The binder covered a patch built mainly from β-strands, with a few adjoining loops, on a phage head closure protein from Tyzzerella. Charged side chains shared this surface with threonines, a proline and several hydrophobic and aromatic residues. The binder was an antibody Fv, made of a heavy-chain and a light-chain variable domain.

Target sequence, possibly one domain of the protein: MLPNILDKKIEVYKNQKSINDLGQTEYKYCLYKKVWANIIPTSTKTSDYIAETDRAEYTFKFILRENSVKELTRDMYFIYKNQRYDIDYFIPNFKNKDRIEVICKLVVE

Starting antibody: VH: EVKLLESGPGLVAPSESLSITCTISGFSLTTNDVSWIRQPPGKGLEWLGVIESDGDTIFNSLFKSRLSITRDNSKSQVFLEMDSLQTDDTAMYYCAKVSALVGLDYWGQGTSVTVSS VL: EIVMTQSPKFMSTSIGDRVNITCKATQNVDLAVTWYQQKPGQSPQALIFLASNRVTGVPARFTGSGSGTDFTLTINNVKSEDLADYFCLQDITSKLTFGSGTKLEIK

Predicted complex (target, then binder):
Amino acid sequence: MLPNILDKKIEVYKNQKSINDLGQTEYKYCLYKKVWANIIPTSTKTSDYIAETDRAEYTFKFILRENSVKELTRDMYFIYKNQRYDIDYFIPNFKNKDRIEVICKLVVE
Amino acid sequence: EVKLLESGPGLVAPSESLSITCTISGFSLTTNDVSWIRQPPGKGLEWLGVIESDGDTIFNSLFKSRLSITRDNSKSQVFLEMDSLQTDDTAMYYCAKVSALVGLDYWGQGTSVTVSS
Amino acid sequence: EIVMTQSPKFMSTSIGDRVNITCKATQNVDLAVTWYQQKPGQSPQALIFLASNRVTGVPARFTGSGSGTDFTLTINNVKSEDLADYFCLQDITSKLTFGSGTKLEIK
Repeated sequence: MLPNILDKKIEVYKNQKSINDLGQTEYKYCLYKKVWANIIPTSTKTSDYIAETDRAEYTFKFILRENSVKELTRDMYFIYKNQRYDIDYFIPNFKNKDRIEVICKLVVE
Repeated sequence: EVKLLESGPGLVAPSESLSITCTISGFSLTTNDVSWIRQPPGKGLEWLGVIESDGDTIFNSLFKSRLSITRDNSKSQVFLEMDSLQTDDTAMYYCAKVSALVGLDYWGQGTSVTVSS
Repeated sequence: EIVMTQSPKFMSTSIGDRVNITCKATQNVDLAVTWYQQKPGQSPQALIFLASNRVTGVPARFTGSGSGTDFTLTINNVKSEDLADYFCLQDITSKLTFGSGTKLEIK
């Protein structure tokens, strides 16, 4: 059974209209909400024969409570422990409607 | 360049308190977590706890009643306090930076603490 | 709560040999295992993260495998500088647990 505790704090960033220090309207990603999650590393896309590659893709499943972010969209991203995770797609949880599963890719600098 | 450096008392009498300072550079305590780990002589590693970027703490249940972890963000320092030391608390004490991928990616060199009369 | 059990506790080997060190978790930890090397007198350094990915700069003779509850660190073509203690770590939960450790000596 998967871990049943959402014990990790993450930040959700959303592209938003804001006012900069010069009083100008701009669109940029800003912290939208802090939520609790479970974070499960899934498979990597890297070949087993090409370790320590700077092209590695690391995929993580983020499990959140459904009500924690009302209109989660693919153009949002997560921050966890100072690392950015871009949303790839959602997995509906038909058996537990209280949870949403989000497949993310770690952004590697 | 990420660096951590522990500074502690070296020798502590039984039943006294331990205070260790971890001074960090190359990253911010407001965006990163710091864990404490100890290693008794000739033995394995024991995770003690963590102070998270928002100031919340999580402790190993075995030590929770005796531990305190605090910080001063302006001085880039994290503090470990442990009460009621006994001789089996003799160990090397480390602080380490938490990483989402690597667990604990940067470690200090450690500071030796001996509990003896 | 999650216990990580390492085997063997002690191993003596020769230069050029292949060494396997195992780590077994009492609960599913998925891929969330990091392997550390601790040379005498030094602090631990990460070798392998997410069960099988080498940290930058780690020689290719170090490989990691496994998922779920059973994990293996393999050292191919052991060299004298590999004399160290080796530890696994799980971080699937917010409370971290290290394995019991393996001491590797070179004959």

Every structure and every effect on binding described here came from a prediction model, so they are plausible guesses rather than measurements. Residues are numbered sequentially along each chain, not by an antibody numbering scheme. Each mutant was built on the best design up to that point, called the baseline, and compared with it.

## Mutant 1: heavy-chain 56 and light-chain 49

Heavy-chain p.Asp56Gly was paired with light-chain p.Phe49Thr. Asp56, in CDR-H2, had formed a salt bridge with target Lys9, as had its heavy-chain neighbours Glu52 and Asp54. Phe49, a framework residue, had rested against target Tyr58.

Computed binding went down sharply, and the starting design remained the baseline. The model could not place the antibody with confidence, so there were no new contacts to read. Losing either a charge pair or an aromatic contact could have been responsible.

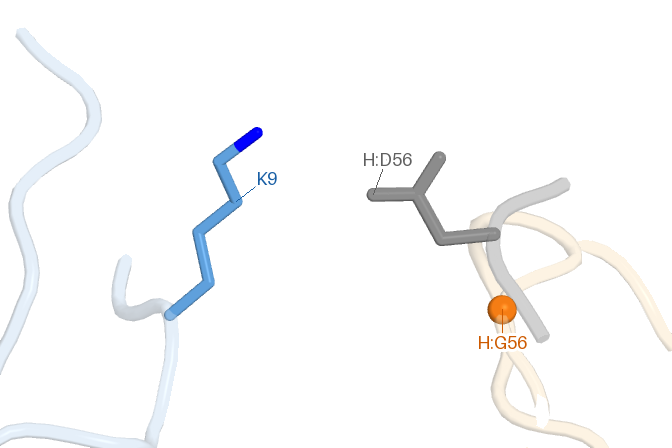
Heavy-chain p.Asp56Gly near target Lys9, with the old side chain in gray, the new one in orange and the target in blue. The close-ups each come from a single predicted structure, whose polar contacts are dashed; the text follows the consensus of the predictions, so the two can differ.

## Mutant 2: heavy-chain 33 and 98

Two heavy-chain mutations, p.Asp33Glu in CDR-H1 and p.Val98Asp in CDR-H3, fell near target Lys81. Asp33 had only grazed this lysine, while Val98 had leaned on it.

Predicted binding was stronger, and this mutant became the baseline. The longer Glu33 now lay against Lys81, and Asp98 formed a salt bridge with it. Elsewhere in the heavy chain, Asn32 reached target Asn82, while Leu101 gained a backbone hydrogen bond to target Gln83 and left target Phe60. Giving the lysine a charged partner, which valine cannot be, probably helped, although neither mutation was tested alone.

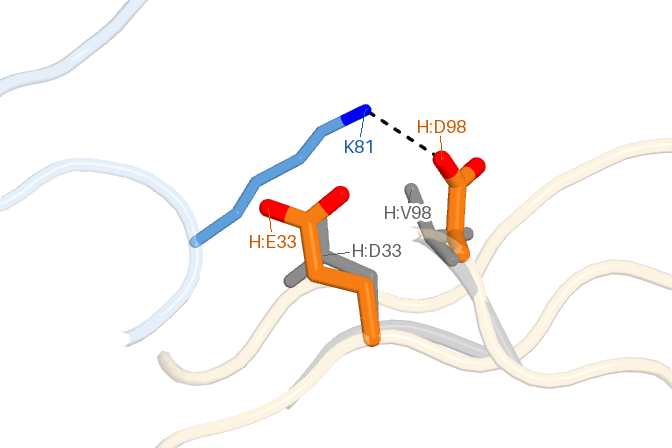
Heavy-chain p.Val98Asp and p.Asp33Glu around target Lys81.

## Mutant 3: heavy-chain 31 and 33

In CDR-H1, heavy-chain p.Thr31Tyr came with the reversion p.Glu33Asp. Thr31 had been in faint contact with target Lys81 and Asn82, and Glu33 had lain along Lys81.

The modelled interaction was about as strong as before, so the baseline was kept. Tyr31 settled against Asn82 as heavy-chain Asn32 lost touch with it, and Asp33 still contacted Lys81. Either acid seemed workable at position 33 with Asp98 present, though the tyrosine could have masked a difference.

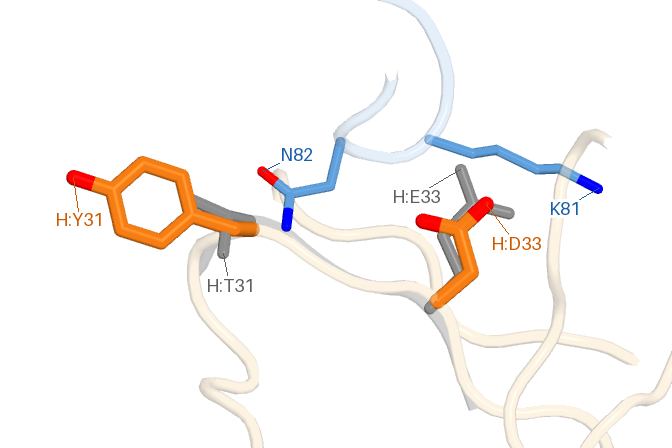
Heavy-chain p.Thr31Tyr and p.Glu33Asp beside target Lys81 and Asn82.

## Mutant 4: heavy-chain 56 and light-chain 94

This mutant combined heavy-chain p.Asp56Asn with light-chain p.Ser94Tyr. Asp56 had been salt-bridged to target Lys9. Ser94, in CDR-L3, had been hydrogen-bonded to both the side chain and the backbone of target Asp7.

The pair was predicted to destabilize the complex severely and was dropped. No reliable binding arrangement emerged. Asparagine keeps the shape of aspartate without its charge, and tyrosine puts its hydroxyl much farther out than serine does, so both polar sites may have suffered.

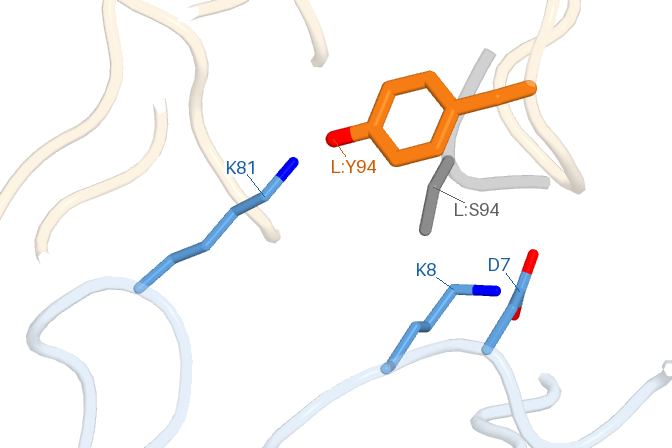
Light-chain p.Ser94Tyr with target Asp7, Lys8 and Lys81.

## Mutant 5: light-chain 94

Light-chain p.Ser94Phe was made alone, replacing the serine that had been hydrogen-bonded to target Asp7.

Computed binding went down, leaving mutant 2 as the baseline. Phe94 lay against Asp7 and kept the hydrogen bond made through its own backbone, but those of the serine side chain were gone. Light-chain Asn53 gained a hydrogen bond to target Thr44, and heavy-chain Asn32 left target Asn82. A nonpolar ring was probably a poor substitute for a hydroxyl next to a carboxylate.

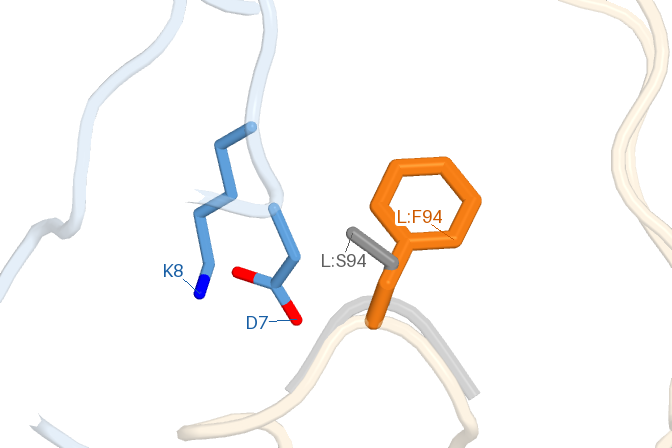
Light-chain p.Ser94Phe next to target Asp7 and Lys8.

## Mutant 6: heavy-chain 103 and light-chain 95

Heavy-chain p.Gly103Ala, in CDR-H3, accompanied light-chain p.Lys95Ile, in CDR-L3. Neither original residue had touched the target consistently.

The modelled interaction got stronger, and both mutations entered the baseline. The new residues made no lasting contact with the target either, and heavy-chain Asn32 lost its contact with target Asn82, so the contacts did not explain the gain. Alanine restricts a backbone more than glycine, and isoleucine removed a positive charge from an antibody facing several lysines, but either explanation is speculative.

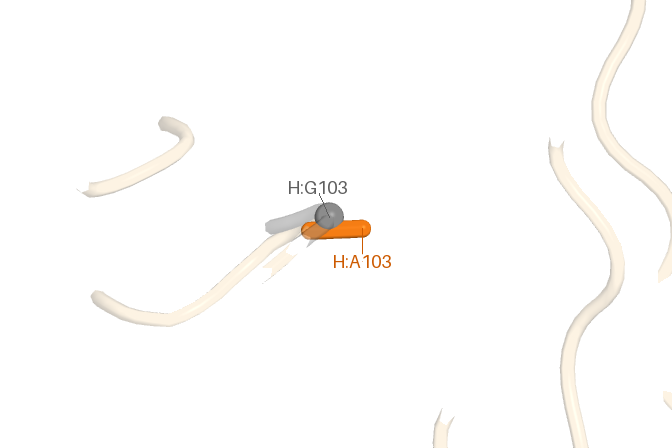
Heavy-chain p.Gly103Ala, with no target residue near enough to be drawn.

## Mutant 7: light-chain 30 and 31

Adjacent CDR-L1 residues changed through light-chain p.Asp30Tyr and p.Leu31Arg. Asp30 had sat against target Ile40, and Leu31 had covered target Pro41 and Thr42.

Predicted binding was essentially unchanged, and neither mutation was carried forward. Tyr30 took over the contact with Ile40, while Arg31 kept Pro41 but lost Thr42. Both mutations could have been neutral, or their effects could have cancelled.

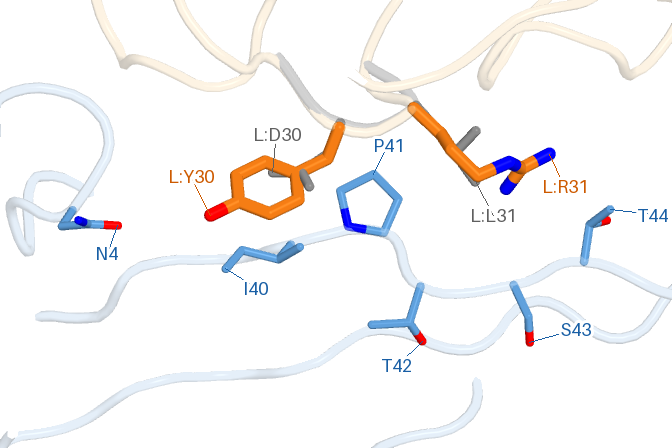
Light-chain p.Leu31Arg and p.Asp30Tyr along the target stretch from Ile40 to Thr44.

## Mutant 8: heavy-chain 31 and light-chain 94

Heavy-chain p.Thr31Val was tried with light-chain p.Ser94Asp. In this baseline, Thr31 had rested on target Asn82, and Ser94 had been nestled against target Asp7 and hydrogen-bonded to it.

The combination was expected to hurt binding badly and was set aside. Val31 preserved the Asn82 contact. Asp94 kept its backbone hydrogen bond, but lost those of the serine side chain and brought a negative charge close to Asp7. That repulsion made position 94 the likelier cause, though it was not isolated.

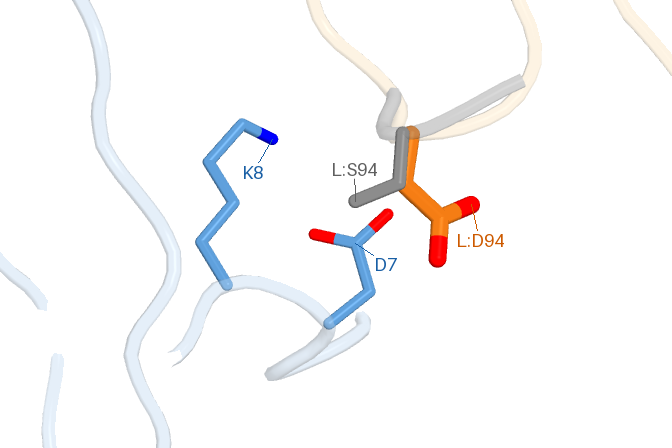
Light-chain p.Ser94Asp beside target Asp7 and Lys8.

## Mutant 9: heavy-chain 54 and light-chain 31

Here the mutations were heavy-chain p.Asp54Tyr and light-chain p.Leu31Met. Asp54 had belonged to the acidic cluster around target Lys9, and Leu31 had lain over target Pro41 and Thr42.

Predicted binding was weaker, so the baseline stood. Met31 touched the same residues as leucine. Tyr54 spread across target Lys9, Glu11 and Lys34 and hydrogen-bonded to Glu11, but the salt bridge from position 54 disappeared, along with the one from heavy-chain Glu52. The broader contact apparently did not make up for the lost charge pairing.

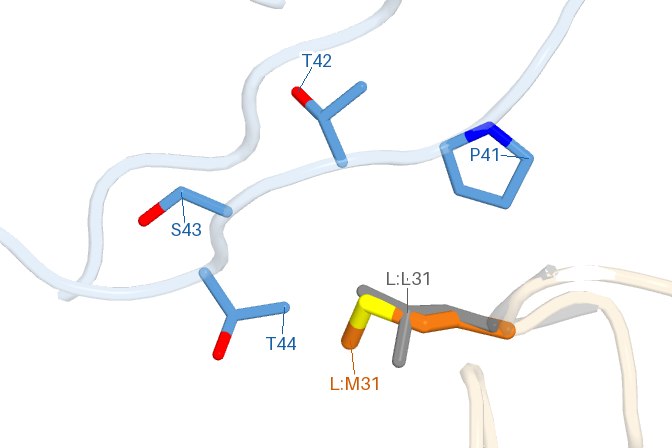
Light-chain p.Leu31Met near target Pro41, Thr42, Ser43 and Thr44.

## Mutant 10: light-chain 49 and 50

Light-chain p.Phe49Pro and p.Leu50Phe straddled the start of CDR-L2. Both original residues had pressed against target Tyr58, and Leu50 had also touched target Pro41.

Computed binding fell steeply, and the pair was discarded. Pro49 had no dependable contact with the target. Phe50 touched Pro41, Thr44 and Phe60 but not Tyr58, and light-chain Leu31 slipped off target Thr42. Leaving Tyr58 without either partner was a plausible cause, as was backbone strain from a proline in the framework.

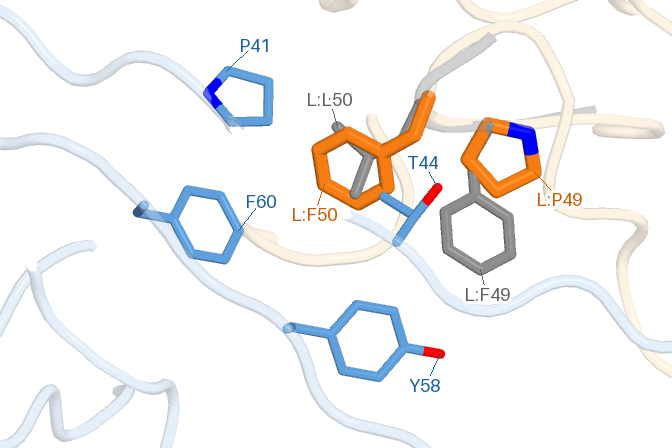
Light-chain p.Leu50Phe and p.Phe49Pro with target Pro41, Thr44, Tyr58 and Phe60.

## Mutant 11: light-chain 31

The single mutation light-chain p.Leu31Glu put an acid where leucine had contacted target Pro41 and Thr42.

The modelled interaction got weaker, and leucine was retained. Glu31 stayed on Pro41 and found a hydrogen bond to target Thr44, but gave up Thr42, while light-chain Leu50 came away from target Tyr58. The new bond seemed worth less than the packing that was lost.

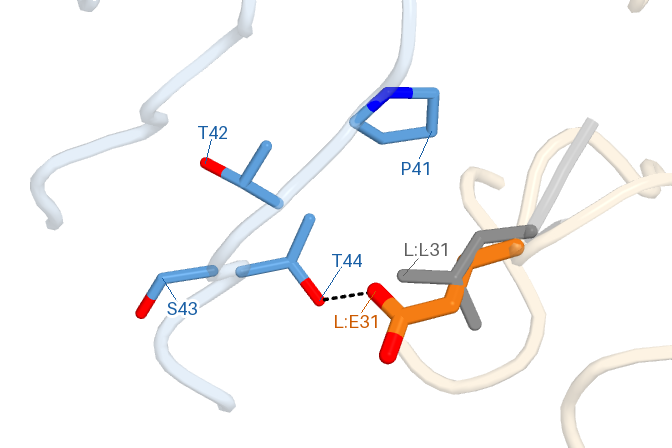
Light-chain p.Leu31Glu facing target Pro41, Thr42, Ser43 and Thr44.

## Mutant 12: light-chain 31 and 52

Light-chain p.Leu31Phe was joined by p.Ser52Pro in CDR-L2. Leu31 had fitted against target Pro41 and Thr42, whereas Ser52 had just brushed target Thr44.

Together they were predicted to destabilize the complex, and the baseline did not change. Phe31 touched Pro41 and Ser43 instead of Thr42, Pro52 made no consistent contact, and light-chain Leu50 again lost target Tyr58. The ring may have been too bulky, or the proline may have distorted its loop.

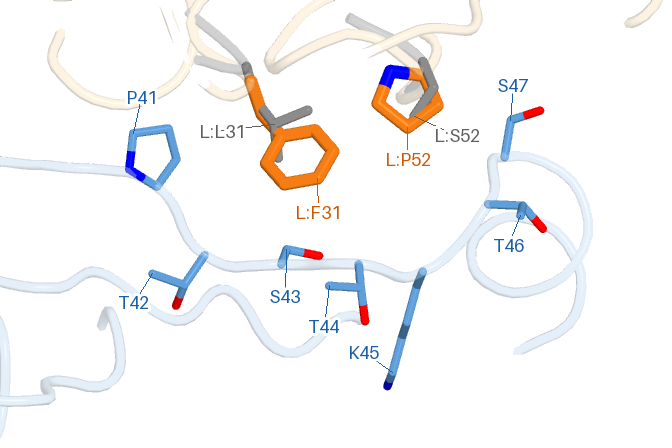
Light-chain p.Leu31Phe and p.Ser52Pro along the target stretch from Pro41 to Ser47.

## Mutant 13: light-chain 94

Light-chain p.Ser94Phe returned, this time on the baseline from mutant 6, where Ser94 had both packed against target Asp7 and hydrogen-bonded to it.

Predicted binding was much weaker, and serine stayed. As before, Phe94 kept only its backbone hydrogen bond and its packing against Asp7. The contacts did not explain why the penalty was larger, but a loss on two backgrounds strengthened the case for a small hydroxyl side chain here.

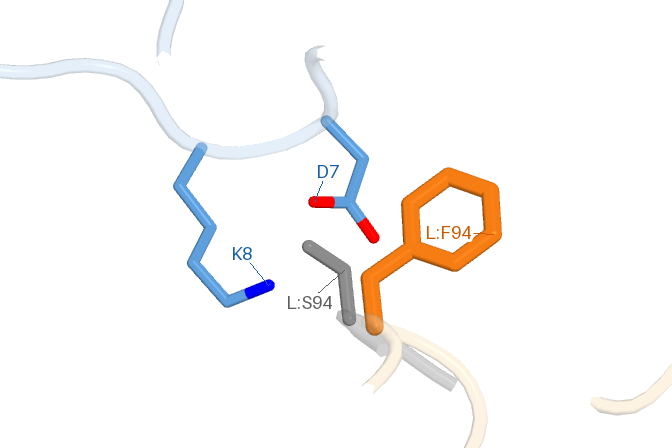
Light-chain p.Ser94Phe with target Asp7 and Lys8.

## Mutant 14: heavy-chain 33 and light-chain 93

Heavy-chain p.Glu33Lys reversed a charge, and light-chain p.Thr93Ile added a nonpolar side chain to CDR-L3. In this baseline, Glu33 had lain against target Lys81 and formed a salt bridge with it. Thr93 had only skimmed target Asp7 and Lys8.

Computed binding went down, and neither mutation was kept. Lys33 hydrogen-bonded to target Tyr80 and still touched Lys81, but without the salt bridge. Ile93 reached target Leu2, and heavy-chain Glu52 lost its salt bridge to target Lys9. A positive charge probably suited this lysine-rich region poorly, although Ile93 could also have contributed.

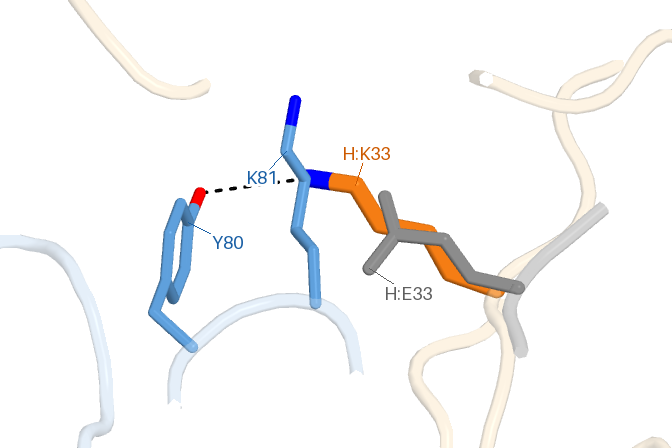
Heavy-chain p.Glu33Lys beside target Tyr80 and Lys81.

## Mutant 15: light-chain 30

Light-chain p.Asp30Tyr was tested on its own, at the position where aspartate had rested against target Ile40.

This mutation was expected to help binding, and it joined the baseline. Tyr30 contacted the same isoleucine, and an aromatic ring was probably a better partner for that nonpolar side chain than a carboxylate. Since mutant 7 had shown no net change on the same baseline, its Arg31 had likely offset the benefit.

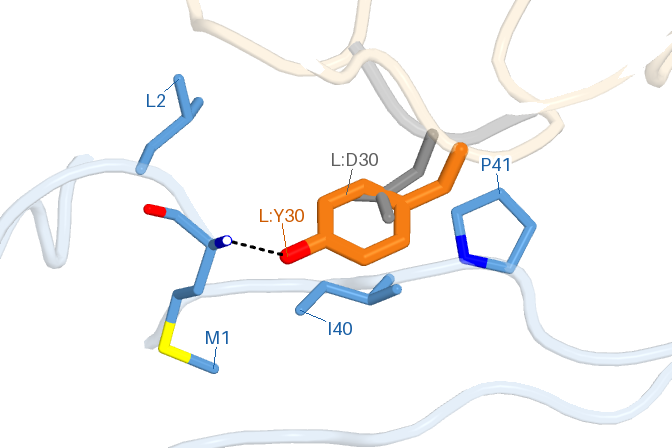
Light-chain p.Asp30Tyr with target Met1, Leu2, Ile40 and Pro41.

## What the target asked of a binder

The best design overall was mutant 15: VH: EVKLLESGPGLVAPSESLSITCTISGFSLTTNEVSWIRQPPGKGLEWLGVIESDGDTIFNSLFKSRLSITRDNSKSQVFLEMDSLQTDDTAMYYCAKDSALVALDYWGQGTSVTVSS VL: EIVMTQSPKFMSTSIGDRVNITCKATQNVYLAVTWYQQKPGQSPQALIFLASNRVTGVPARFTGSGSGTDFTLTINNVKSEDLADYFCLQDITSILTFGSGTKLEIK

It carried heavy-chain p.Asp33Glu, p.Val98Asp and p.Gly103Ala, with light-chain p.Asp30Tyr and p.Lys95Ile. Its predicted binding was much stronger than that of the starting antibody, and its interface was modelled with confidence.

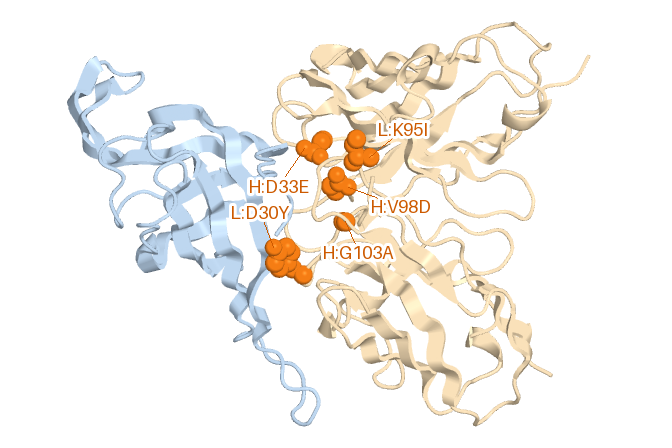
The final complex, with the target in pale blue, the antibody in pale orange and the side chains that differ from the start as orange spheres.

On the heavy chain, the predictions favored acids around the target's lysines: Glu52, Asp54 and Asp56 for Lys9, and Glu33 and Asp98 for Lys81. Every mutant that removed or reversed one of these charges had weaker computed binding, though each also carried a second mutation. Heavy-chain Ala103 and light-chain Ile95 were favored as a pair, for reasons the contacts did not reveal.

On the light chain, the predictions favored a small hydrogen-bonding serine at position 94 for target Asp7, and nonpolar packing along the strands: Tyr30 on target Ile40, Leu31 on Pro41 and Thr42, and Phe49 and Leu50 on Tyr58. They argued against a ring or an acid at 94, a charge at 31 and, less certainly, proline in or beside CDR-L2. New contacts were generally not expected to help when they came at the cost of these charge pairs, hydrogen bonds or close nonpolar fits.